# Fitting a nanobody to an S4 domain protein

Oily side chains gain from being buried, while charged groups and backbone carbonyls pay a price unless they find new partners. The site considered here, on an RNA-binding S4 domain-containing protein from Actinomycetota, posed both problems at once. Its valines, leucines, prolines and an isoleucine lay among charged residues and glycine-containing loops.

Target sequence: MTSEPVIEVPIHDDAIRLGQLLKLSGVVEDGAEARELIQTGRVSVDGEVETRRAHQVAPGSRVELPGVVLTVVHAGTES

The starting binder was a 126-residue nanobody: QVQLVESGGGLVQAGGSLRLSCAASGNISSFSIMGWYRQTPGSQRELVATILSRKGNYAGNTNYVDSVKGRFTISGDNAKNTVYLQMSSLKPEDTAVYYCNLRMLPTPSFEAYDYWGQGTQVTVSS

Modelled complex:
């Protein structure tokens, strides 16, 4: 198959909770979808499965879920 | 179930412009990623650009391969269920067959499904 699509997600703070990241990126409808995806082990942060929706994700991190990759960036570095 | 119809390819001089279109029809999930890939003979398909769609609304979450940043723009038309790839400052190395892709994630399973267009040839002469 081809390369996975990558979505850059700019954040203004130094970190964002994983559940909020999924909502901000648009890959889930709401907090309930985010919680289900995370708690069922479908999300990896920097190569490690993460099941805690409150896990803090910083700029530079790569978050993987089925069919798509999110890359977290600082809003001040986005062109 | 889902059909993708591409158009807009052709022959163009280096430095020129083309606009590719991809019209999607069928039963599309509430979350999908549409994009353009390209392929030359003997190589793997290369991702060119993607755009996120949420409930048929193209939200402007876009991404590009480095070699086309600043030259290509992906956009969507919600009313027509169509995405476009505007290609400017074309170079001979952009010559390839360009394929439209739709990647669909049916909620809640998040099982990814890929649909592909037939391909449209873009040829950039020096």
């Amino acid at each position: 198959m081809t390369s996975e699509p990558v979505i850059e997600v700019p954040i203004h703070d130094d970190a964002i909770r994983l559940g909020q990241l999924l909502k901000l990126s648009g890959v889930v409808e709401d907090g309930a979808e985010a919680r289900e995806l995370i708690q069922t082990g479908r999300v990896s942060v920097d190569g490690e499965v993460e099941t805690r929706r409150a896990h803090q994700v910083a700029p530079g991190s790569r978050v993987e879920l089925p069919g798509v990759v999110l890359t977290v960036v600082h809003a001040g570095t986005e062109s | 179930q889902v059909q993708l119809v591409e158009s807009g390819g052709g022959l163009v001089q280096a430095g020129g412009s083309l606009r590719l279109s991809c019209a999607a029809s069928g039963n599309i999930s509430s979350f999908s990623i549409m994009g353009w890939y390209r392929q030359t003979p003997g190589s793997q398909r290369e991702l060119v650009a993607t755009i996120l769609s949420r409930k048929g609304n193209y939200a402007g979450n876009t991404n590009y391969v480095d070699s086309v940043k600043g030259r290509f723009t992906i956009s969507g038309d919600n009313a027509k269920n169509t995405v476009y790839l505007q290609m400017s400052s074309l170079k001979p190395e952009d010559t390839a067959v360009y394929y439209c892709n739709l990647r669909m994630l049916p909620t809640p399973s998040f099982e990814a499904y890929d649909y592909w267009g037939q391909g449209t040839q873009v040829t950039v002469s020096s």

Numbering runs sequentially along each chain, with no antibody scheme, and CDR1 to CDR3 are the nanobody's binding loops. Every structure and outcome was computed rather than measured, with effects judged by comparing modelled interfaces. Each design was made from the working design, the best up to that point, and compared with it. The starting nanobody had no reliably predicted position on the target.

## The CDR1 and CDR3 loops

The first design, F31W, enlarged an aromatic side chain in CDR1. It seemed, in the prediction, to bind about as strongly as the starting nanobody. Neither ring could be placed with confidence, so no contacts explained the tie, and the change was not kept.

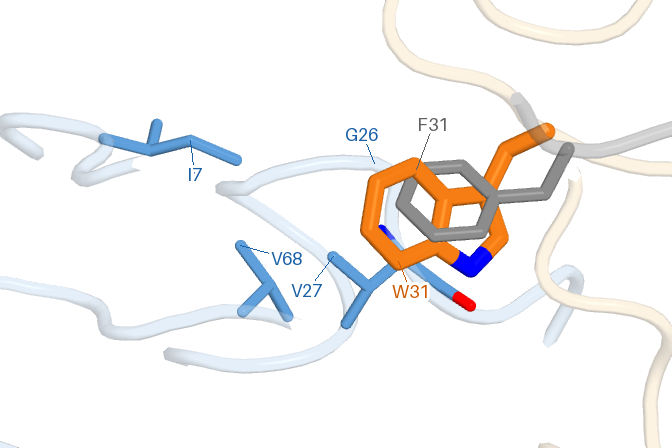
F31W near target Ile7, Gly26, Val27 and Val68, with the old side chain gray, the new one orange and target residues blue. Here and below, any dashes link polar atoms that lie close in one sampled model; a bond that most other predictions lack is treated as absent in the text.

The variant with R103W and F110H, both in CDR3, was predicted to bind worse. It gave up a positive charge and made a hydrophobic ring more polar, but with the complex still undefined, neither change could be singled out.

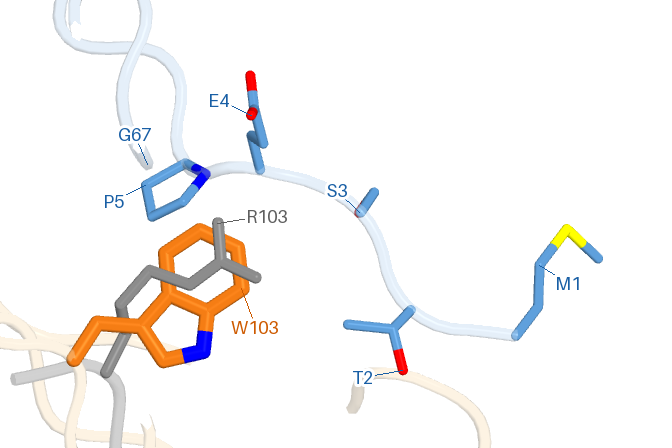
R103W near target Glu4, Pro5 and Gly67.

From what the model said, I33L in CDR1 likely had no effect on binding. Leucine kept isoleucine's size and oiliness while moving its branch point. The placement stayed uncertain, and Ile33 remained.

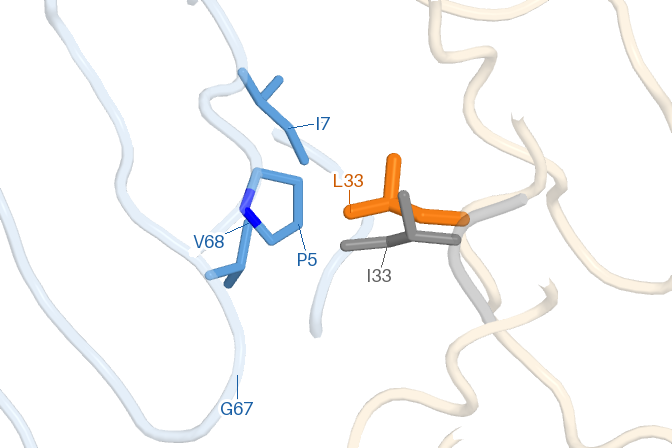
I33L near target Pro5, Ile7 and Val68.

With R103S and S109Y in CDR3, predicted binding seemed weaker than the working design's. A long cation became a short alcohol, and a small residue became aromatic. There were no dependable contacts to account for the decline.

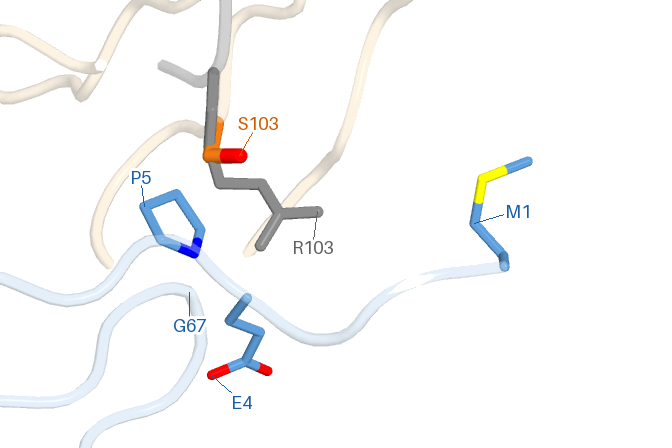
R103S near target Glu4, Pro5 and Gly67.

The I33E and R103S variant was also computed to bind worse. Both changes made the binder more negative, which might have been unwelcome at a glutamate-rich site, but no settled structure supported that inference. The starting sequence remained the working design.

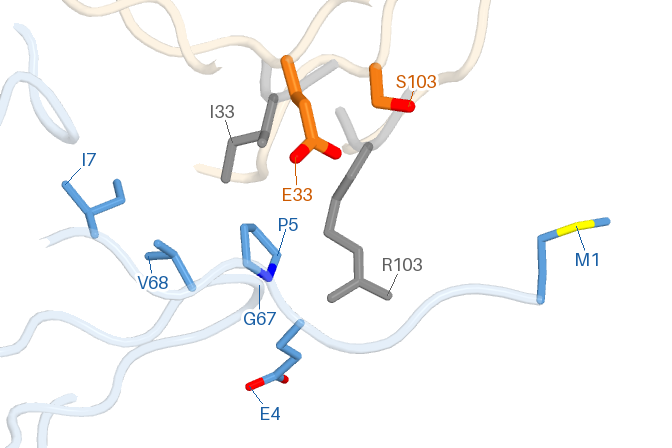
R103S and I33E near target Glu4, Pro5, Ile7 and Val68.

## CDR2 and its neighboring loops

According to the model, L52Q in CDR2 together with P106S in CDR3 likely enhanced binding. The nanobody now took up a well-defined position, with its Gln52 hydrogen bonded to the backbone of target Ser25. Leucine's side chain could not have made that bond. Binder Ser106 had no consistent contact, though removing a proline could have freed CDR3 to change shape. Neither change was tested alone, so they shared the credit, and both entered the working design.

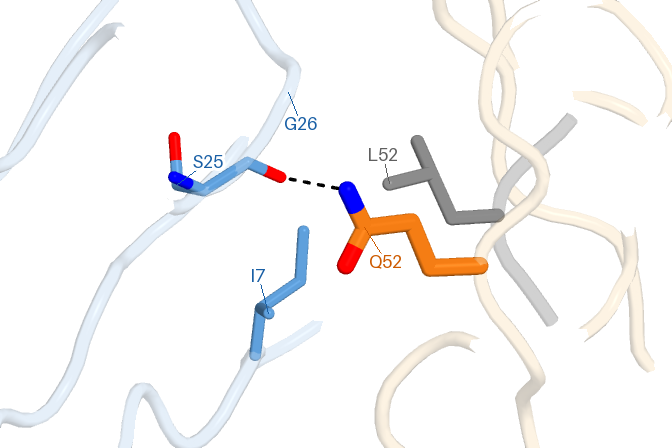
L52Q near target Ile7, Ser25 and Gly26.

Combining R54K in CDR2 with F110Q in CDR3 appeared to weaken modelled binding. Binder Arg54 had rested against target Gly26, and Phe110 against target Val28, Glu33 and Leu37. The variant could no longer be placed reliably. Lysine preserved the charge, whereas glutamine put a polar amide on a largely oily patch, making F110Q the likelier, though unproven, cause.

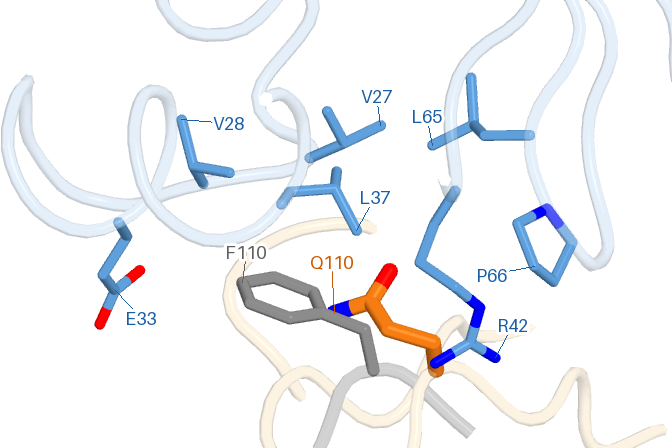
F110Q near target Val28, Glu33 and Leu37.

The CDR1 variant with F31Y and I33E was expected to bind worse. Binder Phe31 had lain against target Ile7, Gly26 and Val27, and binder Ile33 against target Pro5, Ile7 and Val68. With the changes, the binding position became uncertain. Burying either a hydroxyl or a carboxylate on this nonpolar surface could have been costly, because each would lose its water without an obvious replacement.

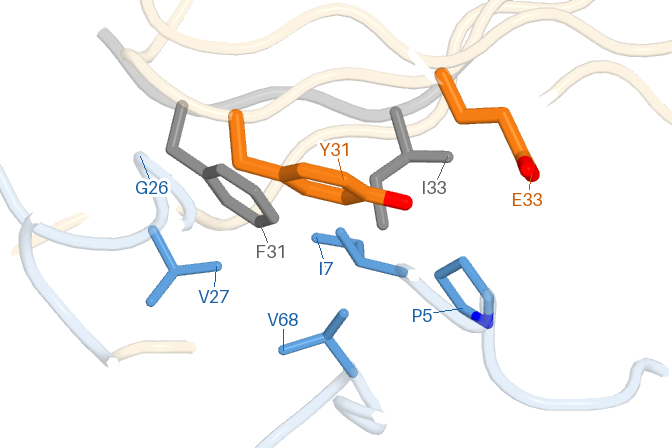
F31Y and I33E near target Pro5, Ile7, Val27 and Val68.

By the model's account, K55N in CDR2 likely left binding unchanged. Binder Lys55 had formed a salt bridge with target Glu29, while the shorter, neutral asparagine made no lasting contact. The bridge apparently contributed little, as is common when water competes for both charges. The working design kept its lysine.

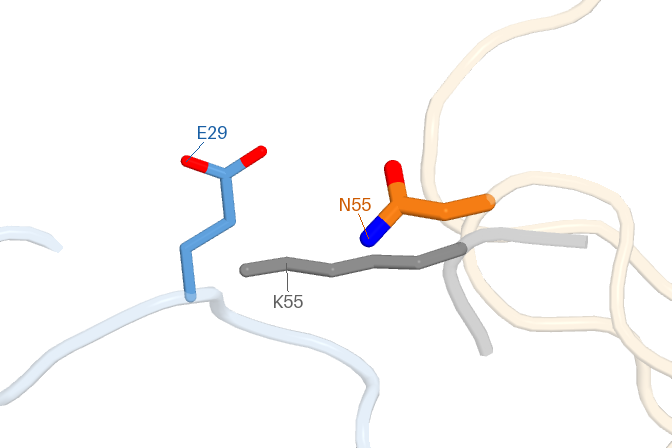
K55N near target Glu29.

## Around the target's N-terminal segment and Pro66 loop

A design with S30A and I33L in CDR1 seemed, as modelled, to bind about as strongly as the working design. Binder Ala30 settled against target Glu29, which serine had only grazed. Leu33 retained target Pro5 and Ile7 but no longer reached Val68. Elsewhere, binder Tyr37 and Trp116 lost touch with target Thr2, and Tyr37 lost its hydrogen bond to the Ser3 backbone. These contacts may have been minor, or offset by the gain. Neither change was kept.

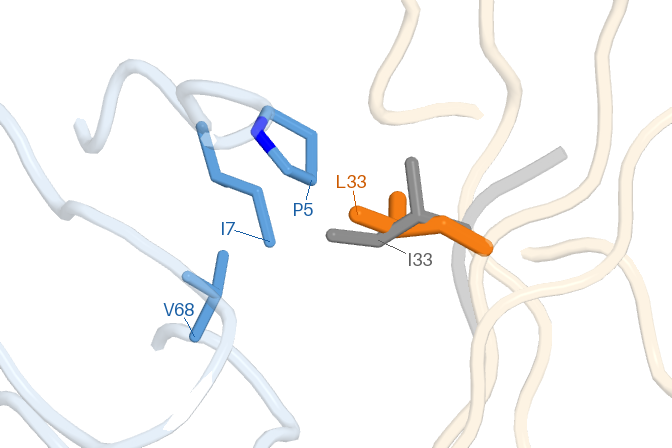
I33L near target Pro5, Ile7 and Val68.

The A112G variant, altered in CDR3, was predicted to bind worse. Binder Ala112 had only brushed target Pro66 and Gly67, yet removing its methyl group left the complex poorly defined. So light a contact hardly explained the result. Glycine's extra backbone freedom may have made the loop harder to hold in shape.

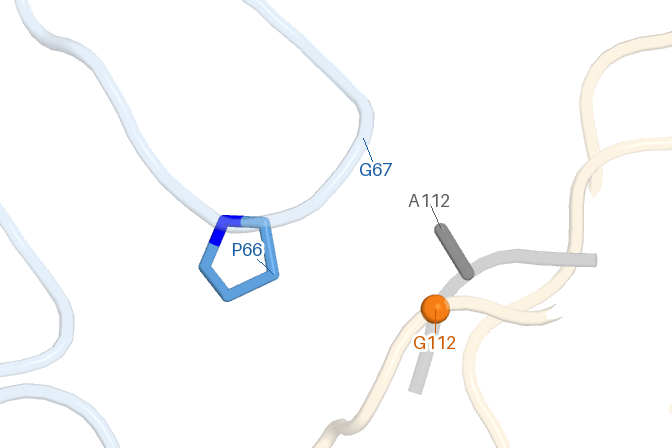
A112G near target Pro66 and Gly67.

The model suggested that R103A with A112W likely diminished binding. Binder Arg103 had formed a salt bridge with target Glu4, lain against Pro5 and Gly67, and hydrogen bonded to the Gly67 backbone. Alanine lacked the reach and charge to do the same, and tryptophan may have crowded the space beside target Pro66. Either could explain why no dependable placement emerged.

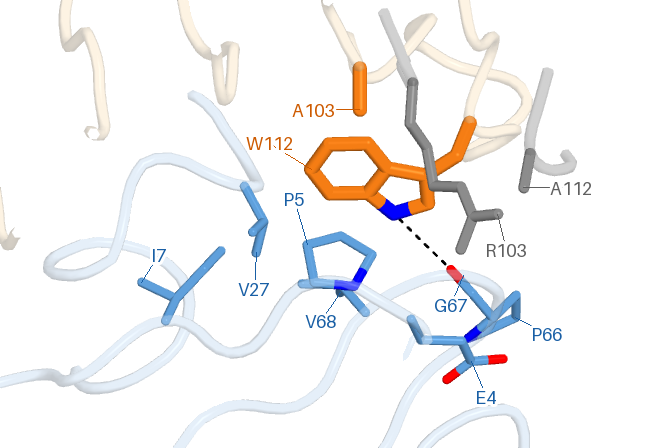
A112W and R103A near target Glu4, Pro5, Pro66 and Gly67.

With T50N in CDR2, predicted binding seemed about equal to the working design's. Binder Thr50 had skimmed target Pro5 and Val6, and asparagine skimmed only Pro5. Binder Ser30 gained packing against target Glu29, while binder Tyr37 lost its bond to the target Ser3 backbone. Position 50 appeared peripheral, and threonine stayed.

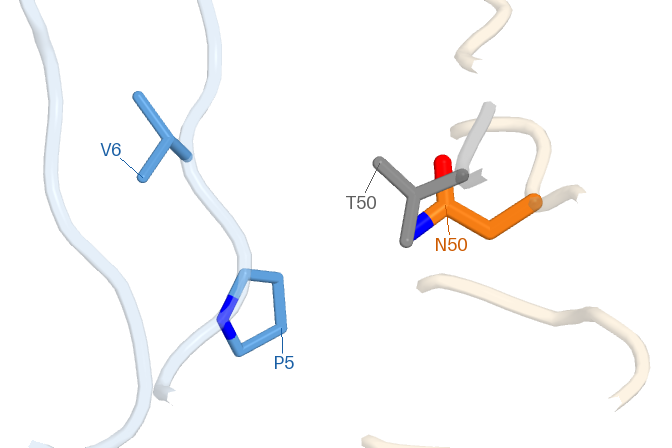
T50N near target Pro5 and Val6.

The variant carrying F31L and R103N was computed to bind worse, and its position was again unresolved. Leucine offered less surface than phenylalanine to target Ile7, Gly26 and Val27, and asparagine could not replace arginine's salt bridge to target Glu4. Every design that replaced binder Arg103 had fared worse, although each also carried a second change.

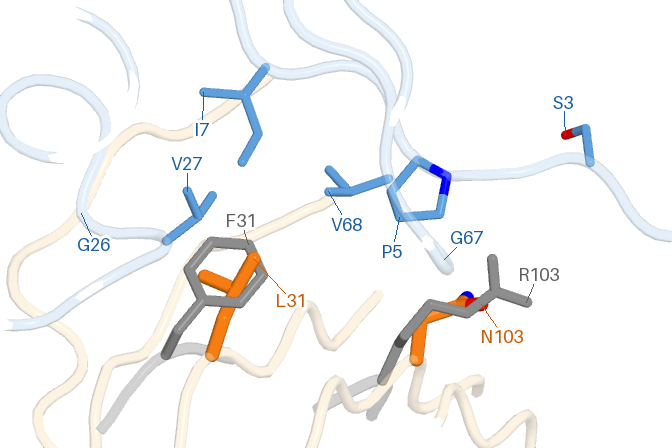
R103N and F31L near target Pro5, Ile7, Val27 and Gly67.

## CDR3 and the surface from Leu37 to Val68

From the model's results, F110W likely made no difference to binding. The larger ring still covered target Val28, Glu33 and Leu37, and also reached Arg42. Meanwhile, binder Arg54 lost its packing on target Gly26, and binder Trp116 its packing on target Thr2. The patch evidently accepted another aromatic residue without rewarding the extra size, so Phe110 remained.

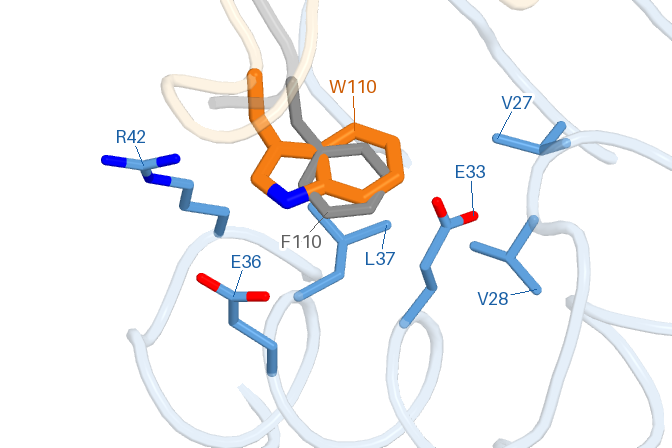
F110W near target Val28, Glu33, Leu37 and Arg42.

Pairing S30A with F110I appeared to give weaker predicted binding than the working design. Binder Phe110 had covered target Val28, Glu33 and Leu37, but the variant had no trustworthy placement. Since S30A had been tolerated alongside I33L, suspicion fell mainly on the isoleucine. It was hydrophobic but lacked a broad, flat face, suggesting that shape mattered here too.

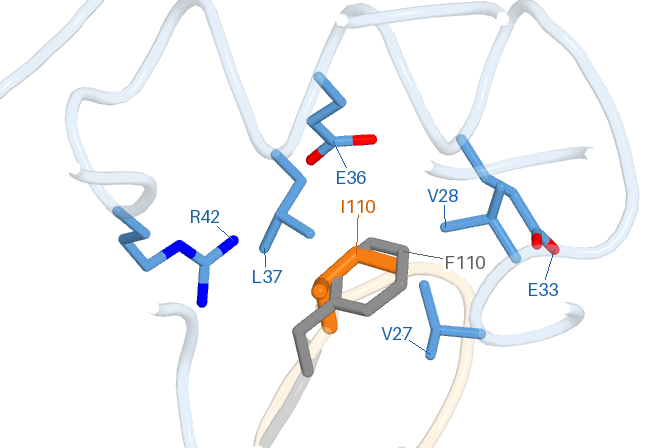
F110I near target Val28, Glu33 and Leu37.

The L105W variant was predicted to bind far better. Binder Leu105 had simply leaned on target Pro66. Tryptophan hydrogen bonded to the Pro66 backbone and packed against Gly67 and Val68, while binder Phe110 gained contact with target Leu65 and Pro66. An indole plausibly suited this loop because its flat face could lie over a glycine while its NH served a backbone carbonyl.

The gain came despite some losses: binder Phe31 left target Gly26, Ile33 left target Val68, and Tyr37 lost its bond to the target Ser3 backbone. L105W, the only change in this design, joined the working design.

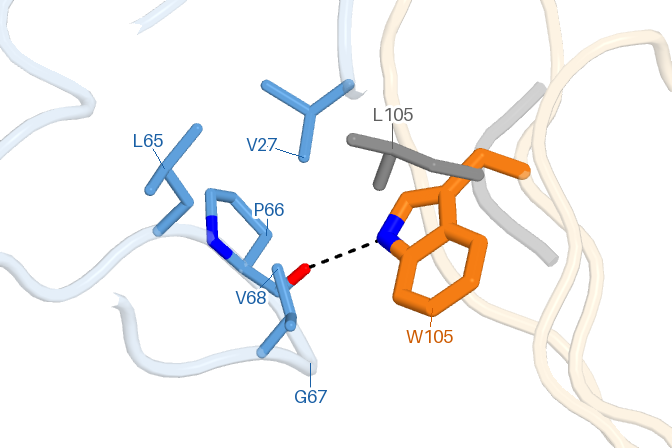
L105W near target Leu65, Pro66, Gly67 and Val68.

In the model, S32A in CDR1 with S109E in CDR3 likely enhanced binding. Binder residue 32 had no stable contact as either serine or alanine, and residue 109 kept its backbone hydrogen bond to target Arg42. Binder Ser30 gained a hydrogen bond to target Glu29, while binder Arg54 and Lys55 lost their contacts with Glu29, and Arg54 its bond to the Gly26 backbone.

These contacts did not clearly explain the improvement. The new glutamate may have been attracted to target Arg42, but it showed no salt bridge, and its effect was not separated from that of S32A. Both changes were kept.

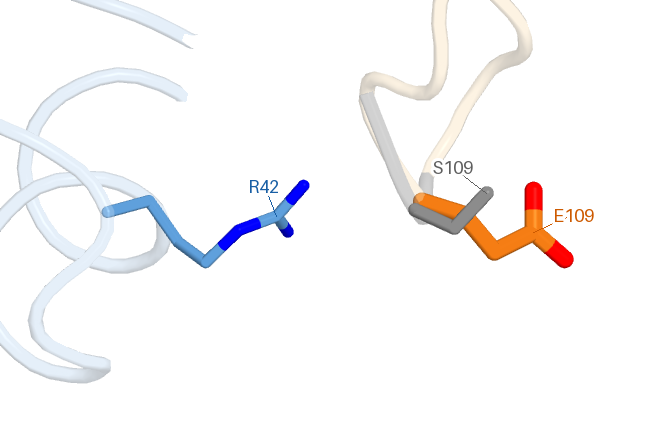
S109E near target Arg42.

## The assembled interface

The best design carried L52Q, P106S, L105W, S32A and S109E. It had a confidently modelled interface and was predicted to bind far better than the starting nanobody.

Its sequence was: QVQLVESGGGLVQAGGSLRLSCAASGNISSFAIMGWYRQTPGSQRELVATIQSRKGNYAGNTNYVDSVKGRFTISGDNAKNTVYLQMSSLKPEDTAVYYCNLRMWSTPEFEAYDYWGQGTQVTVSS

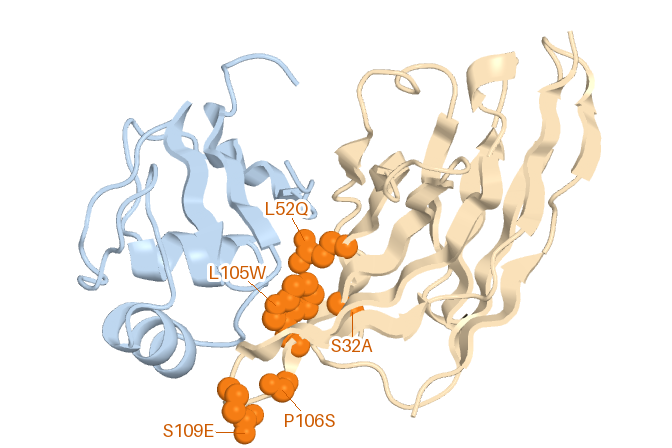
The final complex, with the target pale blue, the binder pale orange and side chains that differ from the start as orange spheres.

## What the target wants from a binder

The predictions favored hydrophobic cover combined with hydrogen bonds to the target's backbone. The clearest case was binder Trp105, on the target loop from Pro66 to Val68. Position 110 suited a broad aromatic ring, with phenylalanine finally lying against target Val27, Leu37, Leu65 and Pro66. Binder Phe31 and Ile33 supplied nonpolar cover around target Ile7, and leucine was tolerated at 33.

Among polar residues, the predictions favored a long cation at binder position 103, reaching target Glu4 and the Gly67 backbone. They also favored Gln52, bonded to the target Ser25 backbone, though only in combination with Ser106. Ala32 and Glu109 likewise helped as a pair. Binder Asn61 bonded to the target Glu8 backbone and binder Glu111 paired with target Arg42, but neither was tested.

The predictions argued against glycine at binder position 112 and, on the weaker evidence of paired changes, against a negative charge at 33, a polar or non-aromatic residue at 110, and the loss of Arg103. They gave little reason to protect the salt bridge from binder Lys55 to target Glu29.